Q: The target is a LuxR family transcriptional regulator from Mycobacteriales.

Target sequence: MLSPREVDVIRAWFHSDSKIMVAEQLHLSVGTVNTHLSRVRSKYAAVGRSATTKAALVARALQDGIVALEDL

Starting minibinder: SADDALLDFLIKLFFRVKRAARAGAPPEEAAPPPAEDPDEDENDPAVSRVTVKTLLDILKKNAKKNPIYARLRRAVLRLVA

A model of the two together, with the target as the first chain:
């Protein structure tokens, strides 16, 4: 189960070309952004739904209804 | 799974087309994504060899399998229209 903060991070990252921009938008350090992304990937890996690339993570989030393709 | 691998690949192609459309360039000339993720392959040769026509054909063939493919096809068509 993704936390609300983790959802905020991945949504911002999907709309951006840069983790630096995500960090600025969410008022986090880049290190904290990476920590959230690592936790998200671990949660998907734990259920056998690997998301090791950005594209894979986008695919998982789309399949789960966390993001809408039309917003990308 | 094979279905996950296909979707992952098609999402990579979608972002390539989107970046090209943003830059006003032909989709086949899109720059690779920034390498911000340690596992991201920004210069995947399979991605660079796939035409927009082939992408749209694959999406059309898979559209009935999962609604995400039909939605993705429509999004690609809007980008290249």
């Amino acid at each position: 189960m993704l936390s609300p903060r983790e959802v905020d991070v991945i949504r911002a990252w999907f709309h951006s070309d840069s983790k630096i921009m995500v960090a600025e938008q969410l008022h986090l350090s880049v290190g904290t952004v990476n920590t959230h992304l690592s936790r998200v990937r671990s949660k998907y890996a734990a259920v056998g739904r690997s998301a090791t690339t950005k594209a894979a993570l986008v695919a998982r989030a789309l399949q789960d209804g966390i993001v809408a393709l039309e917003d990308l | 799974s094979a279905d996950d691998a296909l979707l992952d690949f098609l999402i990579k192609l979608f972002f390539r087309v989107k970046r090209a459309a943003r830059a006003g360039a032909p989709p086949e000339e899109a720059a690779p994504p920034p390498a911000e993720d340690p596992d991201e392959d920004e210069n995947d040769p399979a991605v660079s060899r796939v035409t927009v026509k082939t992408l749209l054909d694959i999406l059309k063939k898979n559209a009935k399998k999962n609604p995400i493919y039909a939605r993705l096809r429509r999004a690609v068509l809007r980008l290249v229209a």

A: All structures and outcomes here are computed rather than measured, with each effect judged by comparing predicted interfaces.

Q: The first variant makes the binder edits K18V and I68A. K18 hydrogen-bonds to the backbone of target L72, and I68 rests against target L62. What happens?

A: The modelled interface deteriorates sharply, and the binder can no longer be placed reliably. Valine cannot make lysine's side-chain hydrogen bond, and alanine offers less nonpolar surface, so either loss could be responsible.

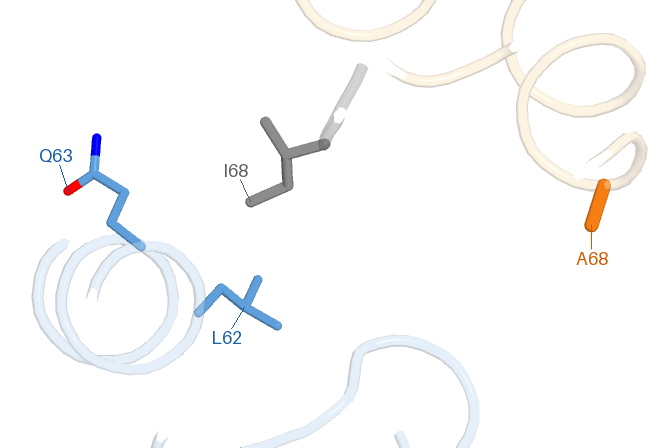
I68A near target L62 and Q63, overlaid on the earlier pose, with the old side chain gray, the new one orange and target residues blue. The close-ups each come from a single predicted structure, whose polar contacts are dashed; the discussion ignores those that don't recur across predictions.

Q: What about F15L, D37M, E40V and R71V? F15 touches target V58, D37 meets target W13 and R41, E40 bonds to the backbone of target K54, and R71 pairs with target E70.

A: Again there is a large deterioration, with no dependable pose. Removing several charged partners together is a plausible cause, but their effects cannot be separated.

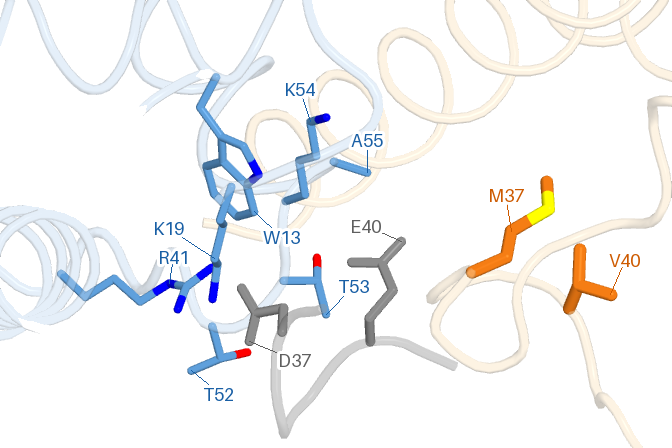
D37M and E40V, overlaid on the earlier pose, near target W13, R41 and K54.

Q: And I11A, F15N, R71K and L72M? I11 lies against target A55 and V58, F15 against target V58, R71 pairs with target E70, and binder L72 touches target L69.

A: The modelled interface deteriorates severely, leaving the binder's position uncertain. Shrinking I11 and making F15 polar probably strips nonpolar cover from target V58, though the other edits may contribute.

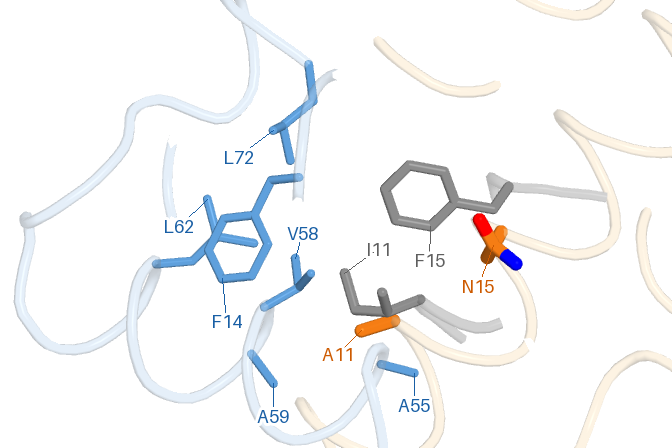
I11A and F15N, overlaid on the earlier pose, near target A55, V58 and A59.

Q: Next come D4E, D8N, E36Y and D37Y. In helix 1, D4 touches target R60, while D8 pairs with it and touches target A56. In the loop, E36 engages target W13, S18 and K19, and D37 meets target W13 and R41.

A: This variant's modelled interface deteriorates. E4 gains a salt bridge to target R60 as N8 gives one up. Y36 lies against target I20 and Y37 only grazes target K19, suggesting that bulky rings are poor replacements for the loop's polar network.

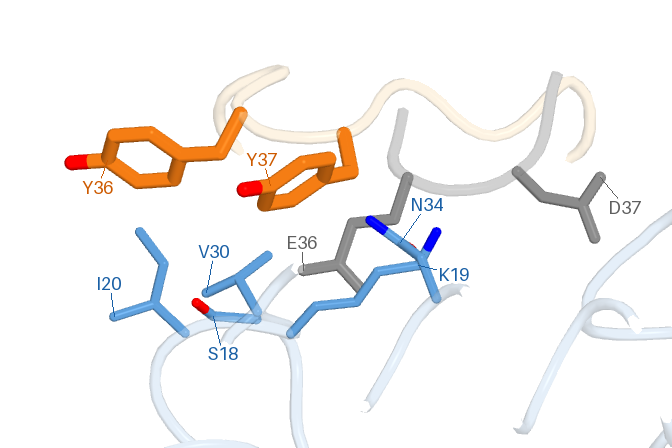
D37Y and E36Y near target S18, K19 and I20, with the old binder overlaid on the new pose.

Q: How do L7N, I11V, E36R and D37N fare? L7 sits on target A59 and Q63, I11 on target A55 and V58, and the loop acids hold the contacts just described.

A: The deterioration is large, and no trustworthy pose emerges. Helix 1 loses nonpolar bulk while the loop turns more positive near target K19 and R41; both could hurt. The starting design is still the current lead.

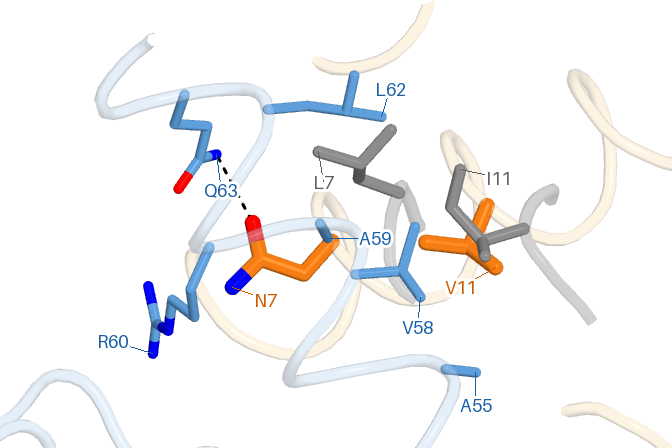
I11V and L7N near target A55, V58, A59 and Q63.

Q: What do D4Q and D8E do? Both aspartates contact target R60, and D8 also touches target A56.

A: The modelled interface improves, making this the current lead. Q4 hydrogen-bonds to target Q63, and E8 stays on target A56 without the salt bridge. Elsewhere, binder F15 reaches target K54, K18 bonds to the backbone of target H15, and R19 replaces R22 as the partner of target D17, while D37 leaves target W13. Both new residues favor helices more than aspartate does, which may help seat helix 1.

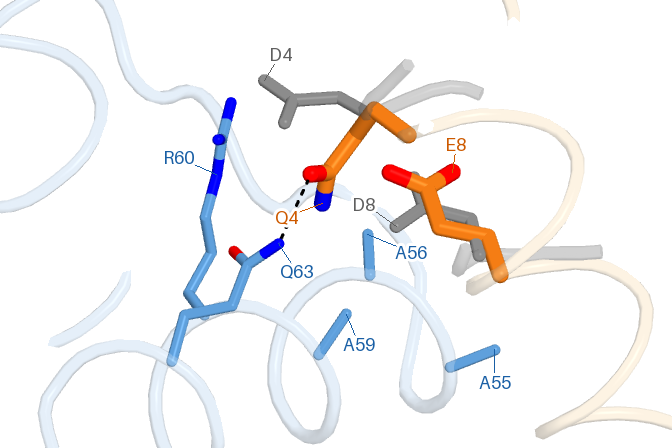
D8E and D4Q near target A56, R60 and Q63.

Q: From there, what about E8D, K12S, R71M and R74K? E8 touches target A56, K12 touches target A55, R71 meets target L69 and E70, and R74 brushes target E70.

A: The modelled interface deteriorates greatly. D8 recovers the salt bridge to target R60, but S12 hardly reaches target A55, M71 keeps only target L69, and K74 has no stable partner. Salt bridges to target D17 and K19 also disappear, so the recovered pairing apparently cannot offset the other changes.

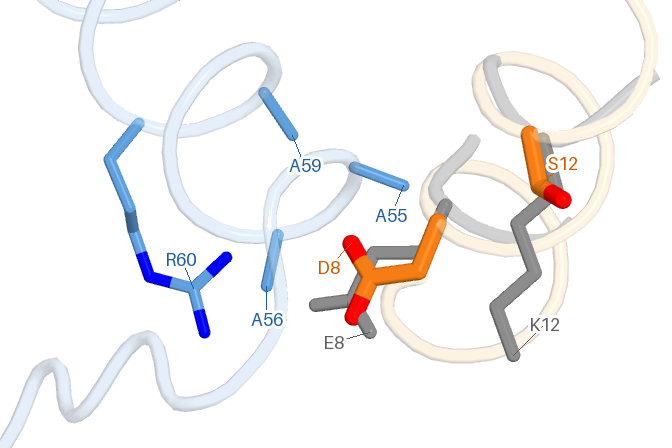
E8D and K12S near target A55, A56 and R60.

Q: And E8Y with I11M? E8 rests on target A56, and I11 on target A55, V58 and A59.

A: A steep deterioration follows. Y8 adds a hydrogen bond to target T53 and contact with target A55, while M11 extends to target L62. These added contacts do not explain the result; the new shapes may fit poorly against the target helix.

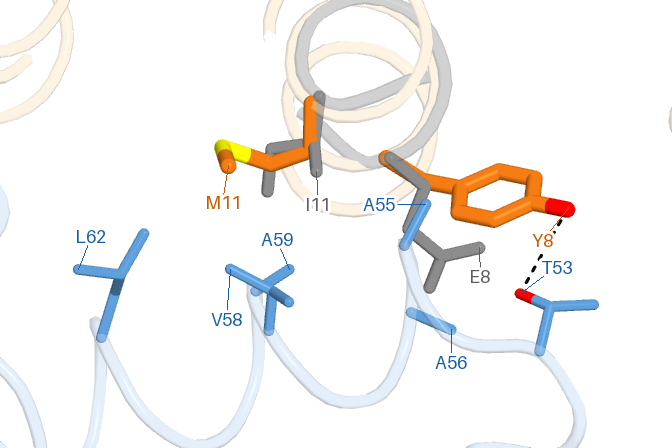
I11M and E8Y near target T53, A55, A56, V58 and L62.

Q: What comes of K18R, E28D, D37E and A75K? K18 bonds to the backbone of target F14 and H15, and D37 pairs with target K19 and R41. Binder E28 and A75 have no stable contacts.

A: The modelled interface improves, and all four edits enter the current lead. R18 bonds to the backbone of target F14, H15 and S16 and pairs with target D17, despite the nearby positive charge of target K54. K75 lies along target L69 and L72, E37 touches target K19, and D28 stays unengaged. Arginine's ability to donate several hydrogen bonds plausibly suits this run of backbone carbonyls, although its contribution is not isolated.

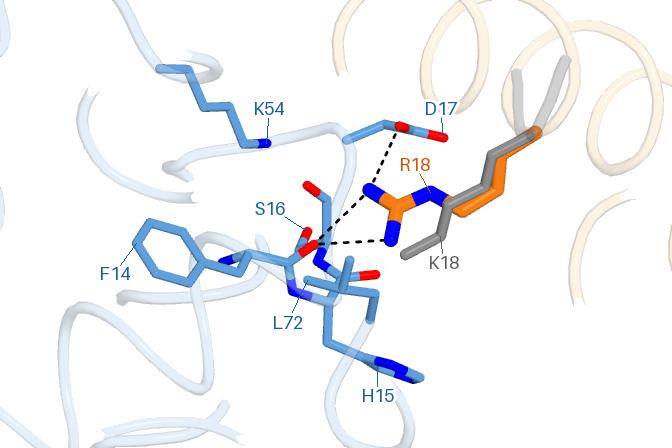
K18R near target F14, H15, S16, D17 and K54.

Q: How about F15L and E37D? F15 contacts target K54 and V58, and E37 touches target K19.

A: The modelled interface is essentially unchanged, so the current lead stays. L15 keeps target K54 but loses V58, while D37 hydrogen-bonds to target W13 and pairs with target K19. Either both conservative edits are tolerated or their effects cancel.

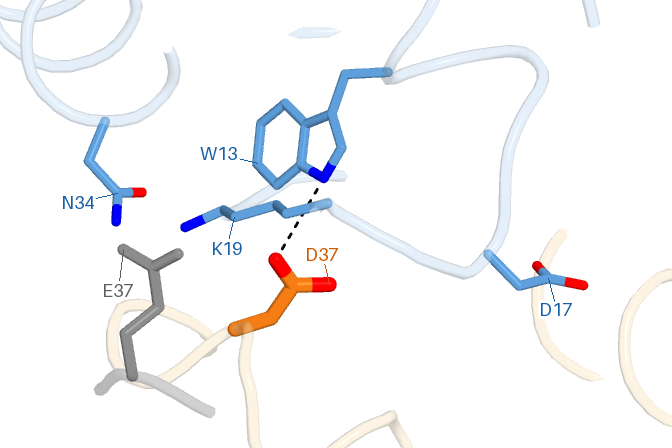
E37D near target W13 and K19.

Q: And E42R with I68L? Binder E42 has no lasting contact, and I68 touches target L62.

A: The modelled interface holds about level, and neither edit is kept. R42 remains unengaged, L68 shifts to target L69, and binder R71 pairs with target E70. Leucine seems to trade one nonpolar contact for another.

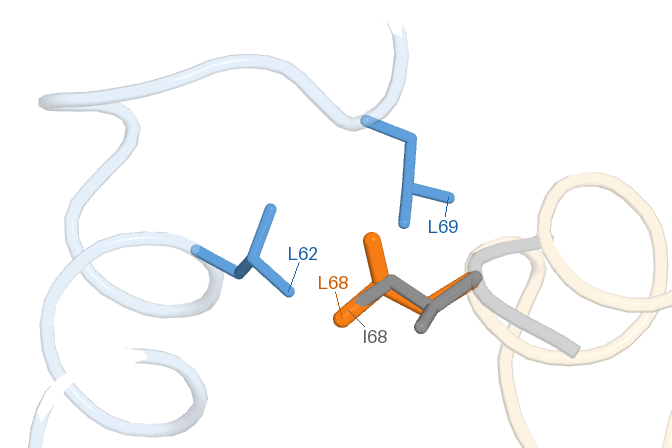
I68L near target L62 and L69.

Q: What about A31L and R71A? A31 is a binder loop residue without a steady partner, and R71 leans on target L69.

A: With these the modelled interface improves, giving a new current lead. A71 still touches target L69, and L31 makes no stable contact. A long charged side chain appears unnecessary at position 71, but the contacts do not explain the gain.

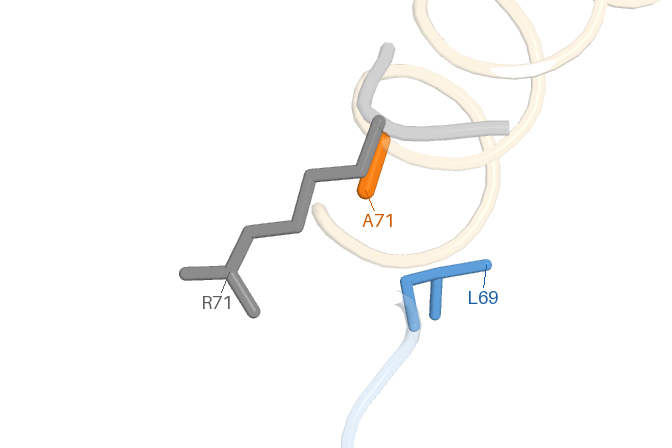
R71A beside target L69.

Q: Then E37L and E40M? In the current lead, E37 hydrogen-bonds to target W13, and E40 to the backbone of target K54.

A: The modelled interface deteriorates. Neither new side chain holds on to the target, binder P34 leaves target D17, and E36 loses its bond to target S18. Nonpolar side chains cannot replace the acids' hydrogen bonds, which probably position the loop.

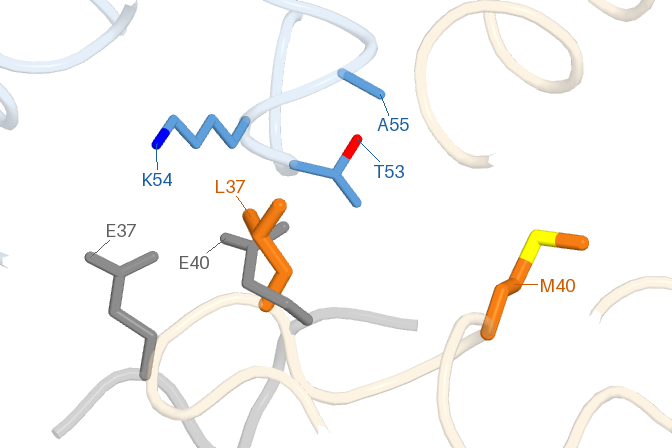
E37L and E40M near target T53, K54 and A55, with the old binder overlaid on the new pose.

Q: What happens with E37D and L72R? E37 bonds to target W13, and binder L72 sits against target L69.

A: Here the modelled interface deteriorates markedly. D37 pairs with target K19, R72 bonds to the backbone of target L69 and L72, and the loop's contacts shift, with E36 leaving target S18. Since E37D was earlier part of a neutral variant, suspicion falls more on the charge introduced at a nonpolar contact.

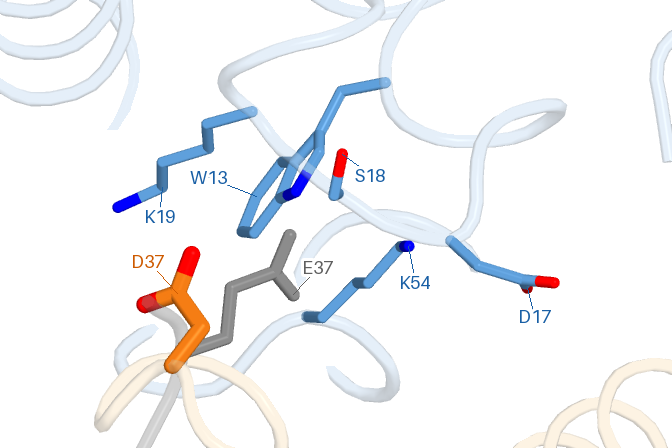
E37D near target W13, S18 and K19.

Q: And I11Q with E37Q? I11 covers target A55, V58 and A59, while E37 engages target W13.

A: The deterioration is severe, with no reliable placement of the binder. A polar amide is probably costly to bury on that nonpolar patch, though losing the charge at position 37 may also matter.

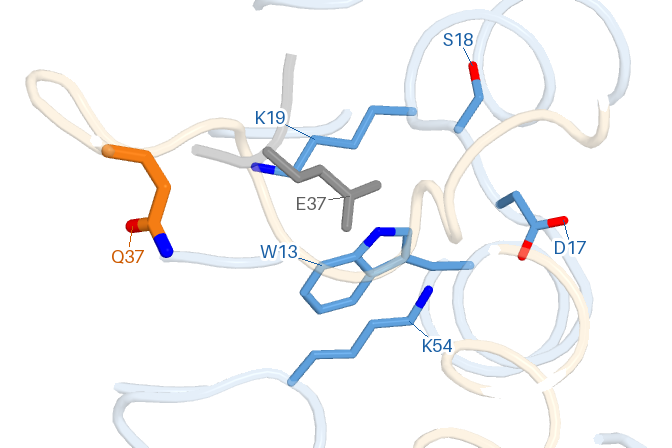
E37Q, overlaid on the earlier pose, near target W13 and K19.

Q: How do F14K and E37P fare? Binder F14 rests on target L72, and E37 on target W13.

A: They make the modelled interface deteriorate. K14 keeps contact with target L72 and bonds to its backbone, but P37 has no stable partner, and E40 loses its bond to target K54. Proline may reshape the loop unfavorably, although the lost aromatic ring could share the blame.

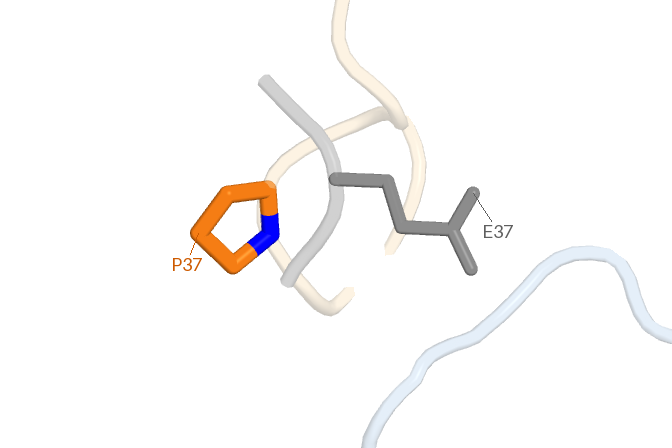
E37P, with the old binder overlaid on the new pose and no target residue close enough to draw.

Q: What about E37R, E40R, D41Y and A71L? The glutamates bond to target W13 and K54, binder D41 has no steady contact, and A71 touches target L69.

A: The modelled interface deteriorates here too. Y41 reaches target T53 and L71 keeps target L69, but neither arginine settles on the target. Reversing the loop's charge likely clashes with target K19 and K54.

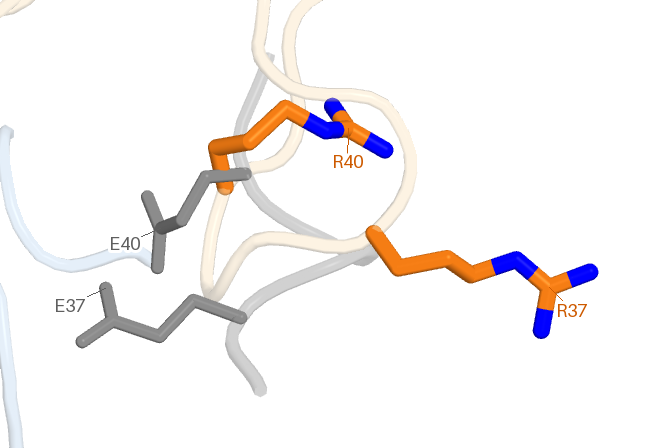
E37R and E40R, with the old binder overlaid on the new pose and no target residue near enough to show.

Q: And E8D, L10P, F15L and P34A? E8 touches target A56, F15 target K54 and V58, and P34 target D17, while L10 has no lasting contact.

A: The result is a deterioration of the modelled interface. D8 pairs with target R60, L15 touches target K54 and A55, and neither P10 nor A34 has a stable partner. Binder L7 leaves target A59, and R18 loses its bond to target H15, consistent with proline distorting helix 1, though no single edit is isolated.

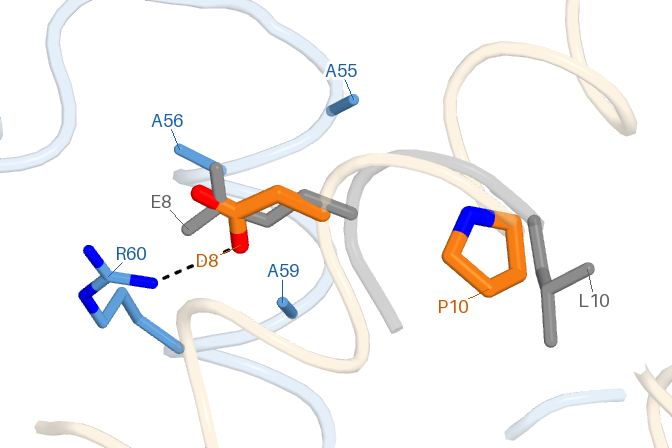
E8D and L10P near target A55, A56, A59 and R60.

Q: Which design is best overall?

A: It carries D4Q, D8E, K18R, E28D, A31L, D37E, R71A and A75K. Its modelled interface is confidently predicted and greatly improved over the start.

Final sequence: SADQALLEFLIKLFFRVRRAARAGAPPDEALPPPAEEPDEDENDPAVSRVTVKTLLDILKKNAKKNPIYAALRRKVLRLVA

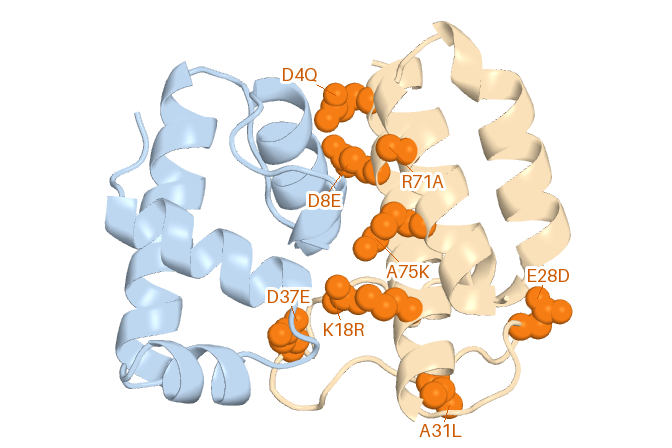
The whole final complex, with the target pale blue, the binder pale orange and side chains that differ from the start as orange spheres.

Q: What does this target want from a binder?

A: The predictions favor an intact helix 1 with nonpolar L7, I11 and F15 covering the patch around target A55, V58 and A59, and binder F14 on target L72. Leucine may serve at position 15. They favor Q4 and E8 together over aspartates, and arginines at 18 and 22 facing target D17 and the neighboring backbone.

In the binder loop, they favor acids at 36, 37 and 40, hydrogen-bonding to target S18, W13 and the K54 backbone. In helix 4, nonpolar I68, A71 and L72, with the long side chain of K75, cover target L62, L69 and L72.

Variants fare worse in the predictions when they replace I11, put proline in helix 1, place a charge at binder position 72, or make the contacting loop acids nonpolar or positive. Salt bridges to target R60 and E70 appear dispensable. Because every variant combines edits, these preferences for individual positions remain inferences.